# A helical minibinder against an archaeal 5'-deoxynucleotidase

The binder covered a mostly hydrophobic surface on the 5'-deoxynucleotidase of a Desulfurococcaceae archaeon, formed by helices and loops and edged with charged side chains.

Target sequence: MLEVKYELAMRVKNIARAGWMMRGVPPSESETVAAHSYEVAVLALILGGKLRVSGFPVDVEKVLKLALLHDIAESITGDIVKAIKERIPDTVTIELEALRELGMEEYAGLLEELGSGRSVEAYLVEVCDNLATLLQAIRYVNRGYTQVLELAESVRRRLEMLLRSGPLPEEALAILRRTVSDLLVSGEV

Starting binder, 63 residues: MRGSPGEIRRIREELRRLYREAAEVLRLKVANADSPLTQRLHRIFMRIARRIERLERELARLQ

Structure prediction before any mutation:
Amino acid sequence: MLEVKYELAMRVKNIARAGWMMRGVPPSESETVAAHSYEVAVLALILGGKLRVSGFPVDVEKVLKLALLHDIAESITGDIVKAIKERIPDTVTIELEALRELGMEEYAGLLEELGSGRSVEAYLVEVCDNLATLLQAIRYVNRGYTQVLELAESVRRRLEMLLRSGPLPEEALAILRRTVSDLLVSGEV
Amino acid sequence: MRGSPGEIRRIREELRRLYREAAEVLRLKVANADSPLTQRLHRIFMRIARRIERLERELARLQ
Repeated sequence: MLEVKYELAMRVKNIARAGWMMRGVPPSESETVAAHSYEVAVLALILGGKLRVSGFPVDVEKVLKLALLHDIAESITGDIVKAIKERIPDTVTIELEALRELGMEEYAGLLEELGSGRSVEAYLVEVCDNLATLLQAIRYVNRGYTQVLELAESVRRRLEMLLRSGPLPEEALAILRRTVSDLLVSGEV
Repeated sequence: MRGSPGEIRRIREELRRLYREAAEVLRLKVANADSPLTQRLHRIFMRIARRIERLERELARLQ
């Protein structure tokens, strides 16, 4: 019937993010892969919108596809903490095989673009991915999950590095830095 | 104090082995994507991932 194995892909609605559970967040409170991807997509619309209003082109359809699908292979592989994933051999090949199993190989080029980080849209999704993770880490720390603090600091440093440079003029980067700062102040109250 | 060079080498060798094992389990998860083995393979992978993270923290502390 369907070429896409939709129910298999939608396991991301029930897969908990491994990084939280490895830092003491119980499964019942752990953010799912789908919930994370939804927040990344919303942040990408907010930041992309700020850029577009200021005259910097952003392909909104592409940014939403990247945000919604960036972790879809985790429906098969499960969530893998990024630091570990980067050191596992052959991860790109394994993720391509996972996309084939899902019937979603047509999106492989978009996900390769995300890994390269060279387009404005891929860069923006990477910023939003780190921002979503930082916001969620802050929520957990505020609930008393203090083991999450190390991850929060690491992601904050990564986010700051991303916002210092990207495939955008300095004026655009300044807009992103201001928007991120505003969202972080709101989340830390 | 910092760890001995021998201790650091042993941890790095174990980490290389664990990363290879993680890749093998991920390939099994892909090969068995729509199978009742999914939960068992996930538990095996998470055990490996937790050991990797523990050893990475130990390595960072010893350096």

The binder's first helix lay along target I76, T77, I80, I88 and I94, its connecting loop met target R11, and its second helix faced target M22, R23, I84 and R87. All structures and outcomes here were computed, and none was checked by experiment.

## The two helices and target I84 and R87

Candidate 1, K29L+V30E+E53F+E56D, was much less likely to bind than the start, by the model. It had no reliable pose. The edits removed the side chains behind binder K29's hydrogen bond to the target T77 backbone and binder E53's salt bridge to target R23. They also put a carboxylate where V30 had packed against target I76, E97 and A98, plausibly a poor place for negative charge.

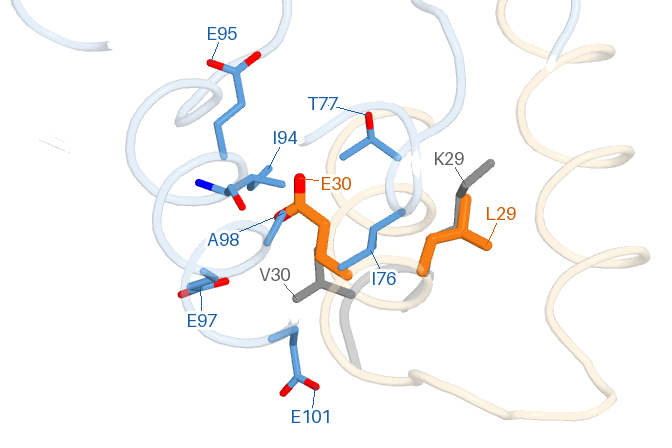
V30E and K29L are overlaid on the earlier pose near target I76, T77 and E97, with old side chains gray, new ones orange and target residues blue. Each close-up shows one of several predicted models, with close polar atoms joined by dashes; the description keeps to bonds found in a majority of the models.

With Y19M+A22V+M46V+E56Y, candidate 2 was predicted to be less likely to bind. Binder Y56 hydrogen-bonded to target R87 in place of a salt bridge, and V46 reached target A18 and M21. However, binder positions 19, 22 and 26 all lost contact with target I88, which may have outweighed the gains.

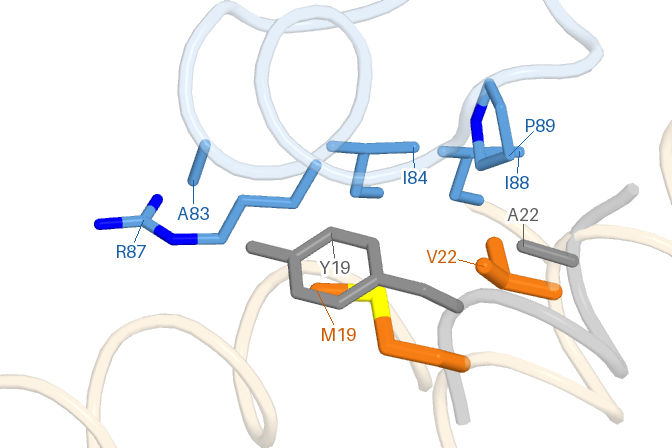
Y19M and A22V are shown beside target I84, R87 and I88.

Candidate 3 carried A49L+E56W, and the model rated it more likely to bind. Binder A49 had only grazed target M22 and I84, whereas leucine packed against I84. W56 gave up the salt bridge to target R87 and covered A83 and I84, while binder Y19 gained a hydrogen bond to R87. Burying I84 from the second helix probably repaid some lost packing by Y19 and F45. This became the current lead.

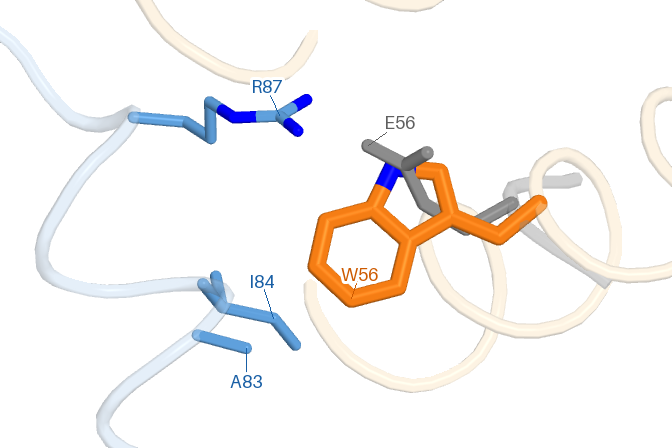
E56W is shown with target A83, I84 and R87.

Y19I+R20Q+K29R+L49I made candidate 4 far less likely to bind in the model. No dependable pose emerged. Isoleucine could not supply binder Y19's hydrogen bond to target R87, and at position 49 its branched shape may have fitted target I84 less well than leucine.

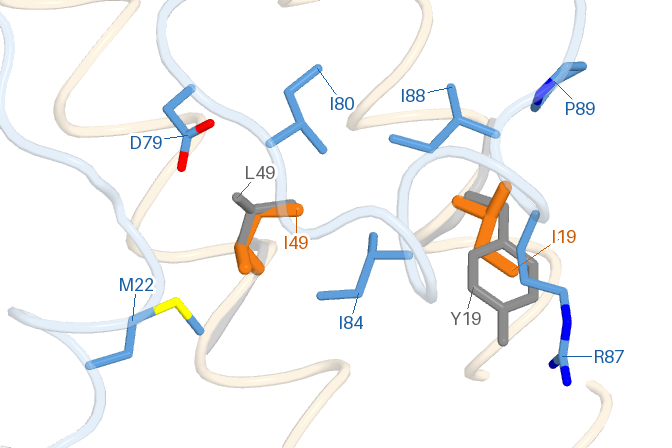
Y19I and L49I are overlaid on the earlier pose near target I84 and R87.

## The first helix and target T77 and I94

For candidate 5, R27Q+L49P, the predicted likelihood of binding fell steeply. The model could not place it with confidence. Glutamine lacked the charge for binder R27's salt bridge to target D90, and proline probably disrupted the second helix where it met target I84.

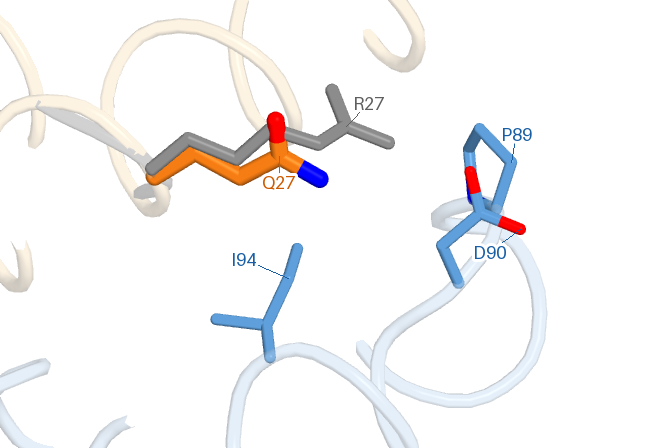
R27Q is overlaid on the earlier pose beside target P89, D90 and I94.

Candidate 6, L26F+K29E, was also much less likely to bind, by the model. Its pose was uncertain. Binder L26 had nestled among target T77, I80, I88 and I94, where a rigid ring may not fit, and K29E reversed a charge lying against T77.

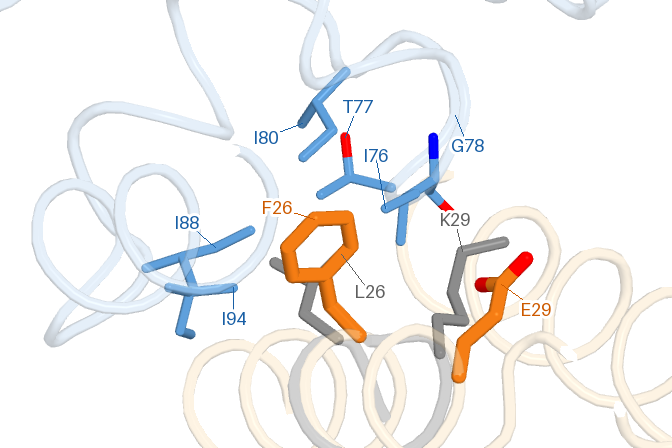
L26F and K29E are overlaid on the earlier pose near target T77, I80 and I94.

The model judged R20M+K29F+V30W+L49F, candidate 7, far less likely to bind. Three aromatic rings replaced binder side chains already in contact with the target. Crowding was a reasonable suspicion, especially where the small V30 had met target I76 and A98, but there was no trustworthy pose to confirm it.

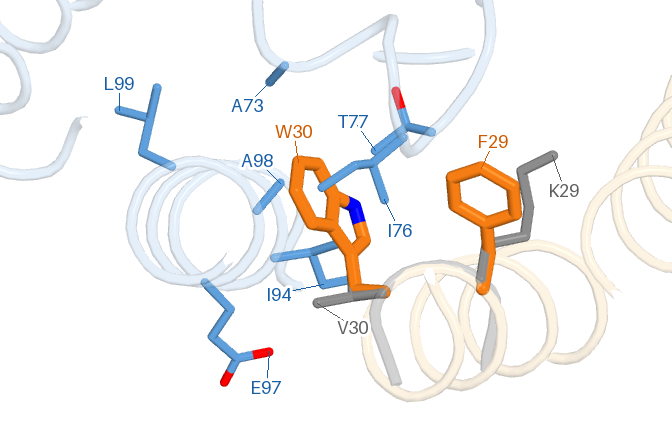
V30W and K29F are overlaid on the earlier pose near target I76, T77 and A98.

## The second helix and target M22 and I80

A31K+Q39A+F45L+R50Y gave candidate 8, which came out more likely to bind in the model. Binder R50 had made no lasting contact, but tyrosine packed against target M22. L45 kept the contact with target I80, which binder L49 now reached too, while positions 31 and 39 stayed out of the interface. Better hydrophobic coverage was the likely reason, though no edit was tested alone. All four were carried forward in the current lead.

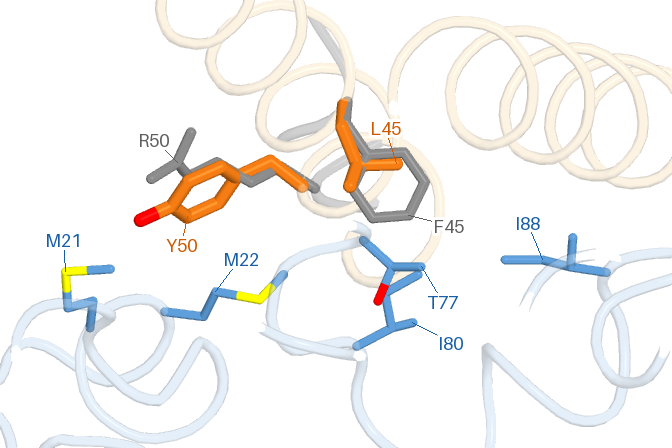
F45L and R50Y are shown with target M21, M22 and I80.

Candidate 9, A23L+L49F+Y50I+R57E, was predicted to be much less likely to bind. Binder F49 added a contact with target M22, I50 kept one, and L23 shifted from target P89 to I88 and I94. Meanwhile binder R27 lost its salt bridge to target D90, and L45 left I80. The added bulk may have unseated these neighbours.

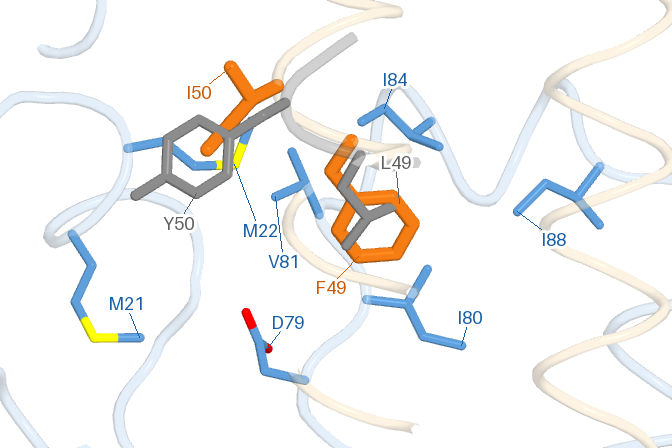
L49F and Y50I are shown near target M22, I80 and I84.

## The connecting loop and its flanking helices

In candidate 10, A33P+D34G lowered the modelled likelihood of binding. Binder A33 had touched target L8 and I76 and made a backbone hydrogen bond to R11, but proline kept only I76. Position 34 merely brushed R11 before and after, so an altered loop backbone seemed the more probable cost.

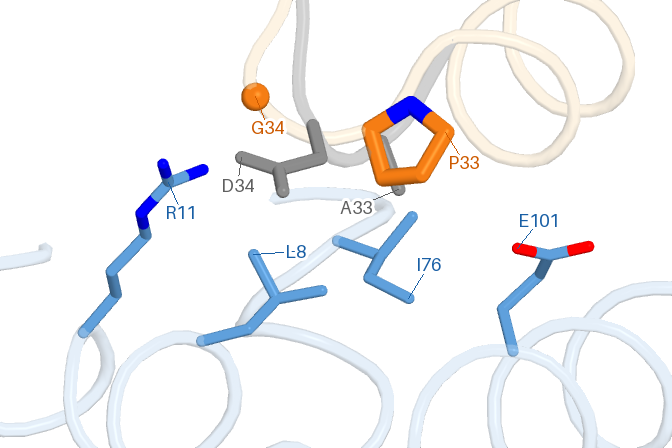
A33P and D34G are shown with target L8, R11 and I76.

Candidate 11 combined L26F+K29S+M46Y+E53W and was far less likely to bind, by the model. It found no convincing pose. Phenylalanine again replaced the well-surrounded binder L26, serine shortened the side chain against target T77, and tryptophan could not form E53's salt bridge to target R23.

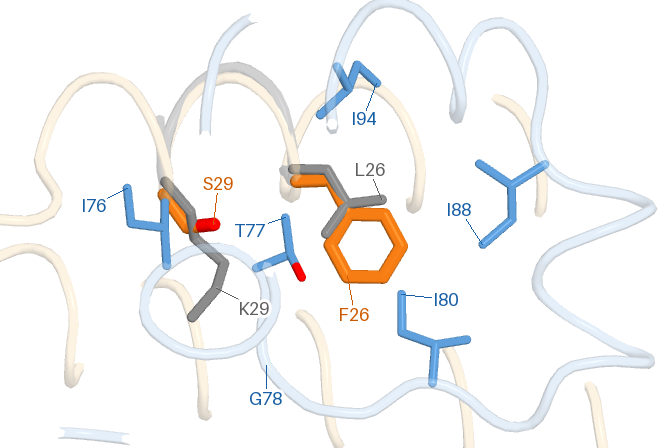
L26F and K29S are overlaid on the earlier pose near target T77, I80 and I88.

The predicted chance of binding dropped sharply for candidate 12, Y19R+V30R+M46Q+E53A. Its placement was unreliable. Arginine at binder position 19 would have faced the like-charged target R87, and at position 30 it replaced compact packing against I76 and A98. Alanine also forfeited the salt bridge to target R23.

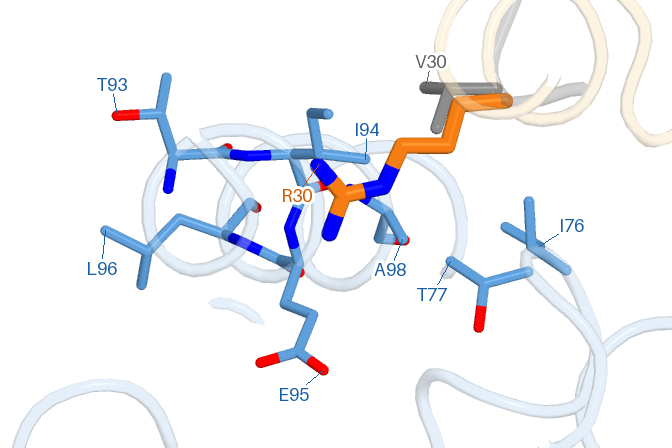
V30R is overlaid on the earlier pose near target I76, I94 and A98.

Y19K+L26M+A33V+I52Y left candidate 13 much less likely to bind in the model. Without a settled pose, the cause stayed open. Lysine might have been repelled by target R87, while the other edits reshaped binder side chains that had packed against target I94, L8 and I84, respectively.

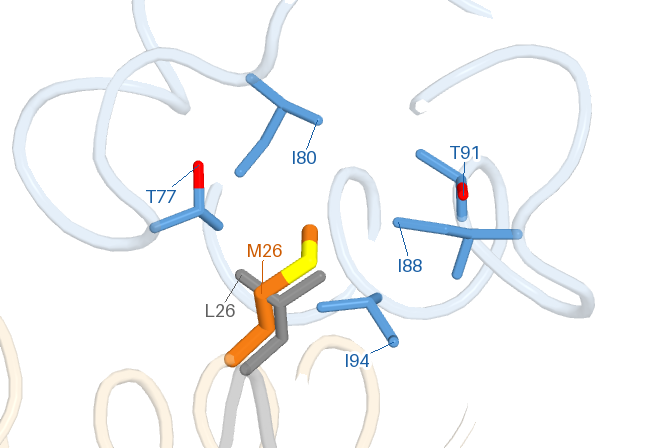
L26M is shown with target T77, I80, I88 and I94.

Candidate 14, K29F+A33W, was rated far less likely to bind. Yet binder F29 added target I76 to its T77 contact, and W33 kept the alanine's contacts while reaching target K5 and hydrogen-bonding to E101. The contacts did not explain the loss.

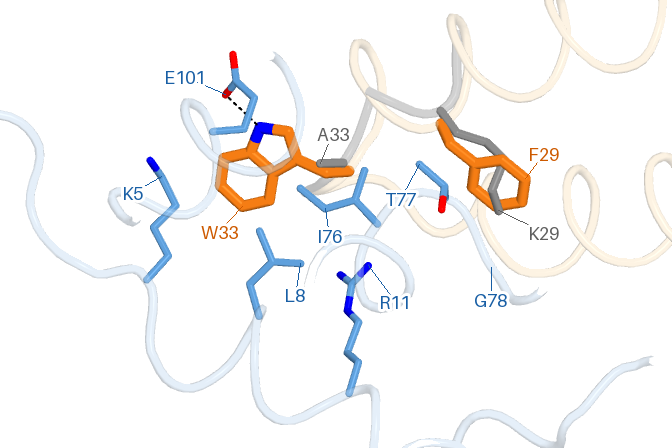
A33W and K29F are shown near target K5, I76, T77 and E101.

## The charged rim and the packing beside it

With R27K+E53D, candidate 15 was about as likely to bind as the current lead, by the model. Binder K27 kept the salt bridge to target D90, and D53 kept the one to R23 despite losing packing against M22 and I84. Charge seemed to matter more here than exact shape. Neither edit was carried forward.

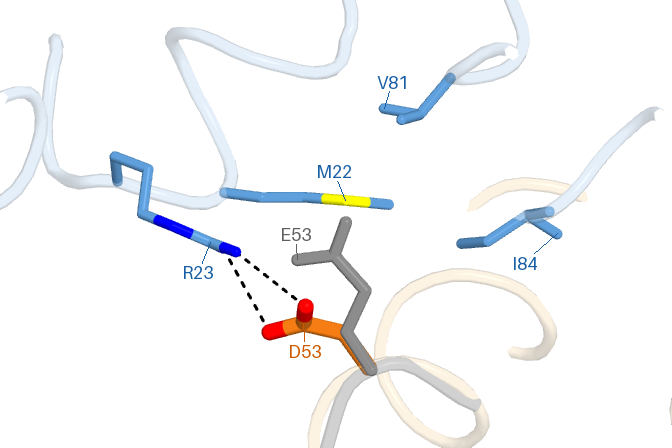
E53D is shown with target M22, R23 and I84.

Candidate 16, A22N+W56M, had a far lower predicted likelihood of binding. The binder adopted a different pose. M56 still touched target A83, I84 and R87, but binder N22 lost the alanine's contact with I88 and only skimmed T77 and I80. A polar amide may have suited that hydrophobic spot poorly, though the lost ring could also have mattered.

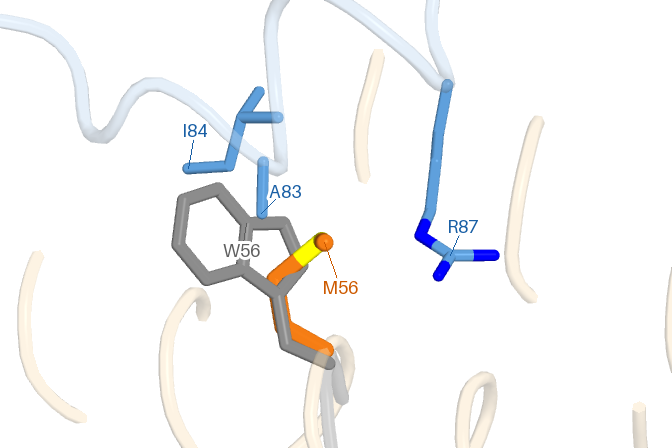
W56M is shown beside target A83, I84 and R87, with the old binder laid onto the new pose.

The model found candidate 17, L49K+E53D, much less likely to bind. Binder K49 hydrogen-bonded to the target D79 backbone but left I80, D53 made no salt bridge to R23, and Y19 lost its hydrogen bond to R87. Since E53D had been tolerated in candidate 15, a charge among the target's isoleucines was the likelier cause.

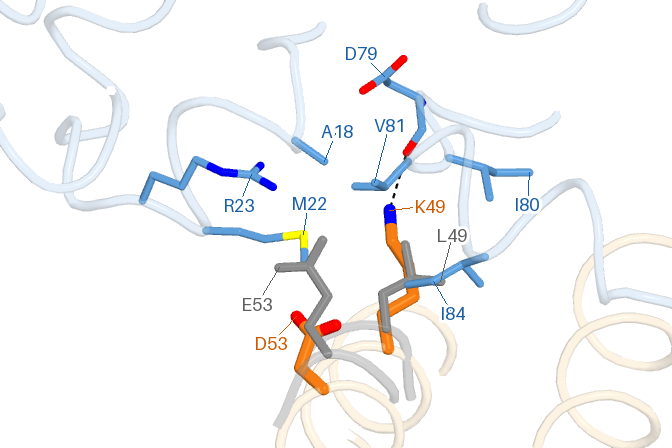
L49K and E53D are shown near target R23, D79, I80 and I84.

Y19F+V30L+A33G+L45F made candidate 18 far less likely to bind, by the model. Although the edits looked mild, no credible pose remained. Binder position 19 lost the hydroxyl suited to bonding with target R87, position 33 lost its methyl against L8 and I76, and positions 30 and 45 grew, so small costs may have accumulated.

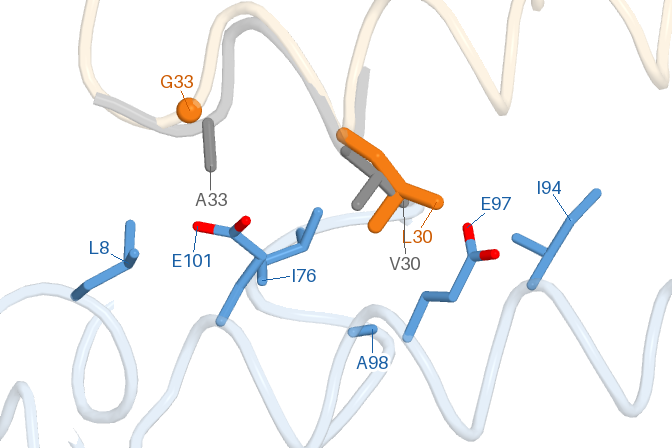
V30L and A33G are overlaid on the earlier pose near target L8, I76 and A98.

## The interface as a whole

Candidate 8 was the best design, carrying A31K+Q39A+F45L+A49L+R50Y+E56W relative to the start. It was predicted to be far more likely to bind than the starting binder, and its interface was modelled with confidence.

Final sequence: MRGSPGEIRRIREELRRLYREAAEVLRLKVKNADSPLTARLHRILMRILYRIERLWRELARLQ

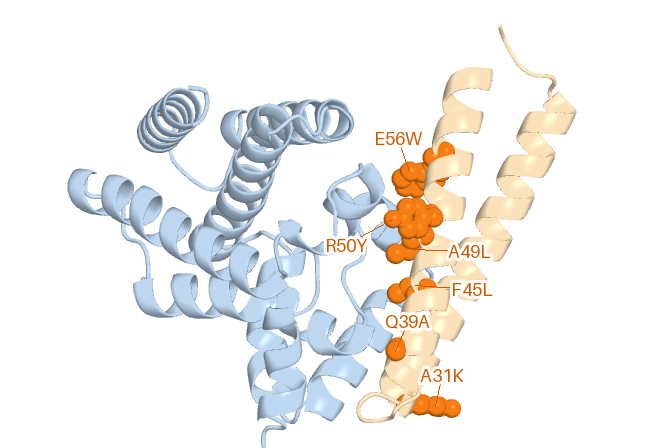
The final complex shows the target in pale blue, the binder in pale orange and the side chains changed from the start as orange spheres.

The predictions favored broad hydrophobic coverage from the binder's second helix: leucines at 45 and 49 against target I80, L49 and I52 against I84, and aromatic rings at 50 over M22 and at 56 over A83, I84 and R87. On the first helix and loop, they favored small A22 against target I88, L26 among T77, I80, I88 and I94, K29 along T77, and compact V30 and A33 beside I76.

At the rim, the model preferred a positive charge at binder position 27 for target D90, a negative charge at 53 for R23, Y19 to hydrogen-bond with R87, and a loop backbone able to bond with R11. It disfavored candidates with extra bulk at 26, 29, 30 or 33, polar or charged side chains at 22, 30 or 49, positive charge at 19, or proline at 33 or 49. Because edits always came in groups, each of these preferences remained an inference.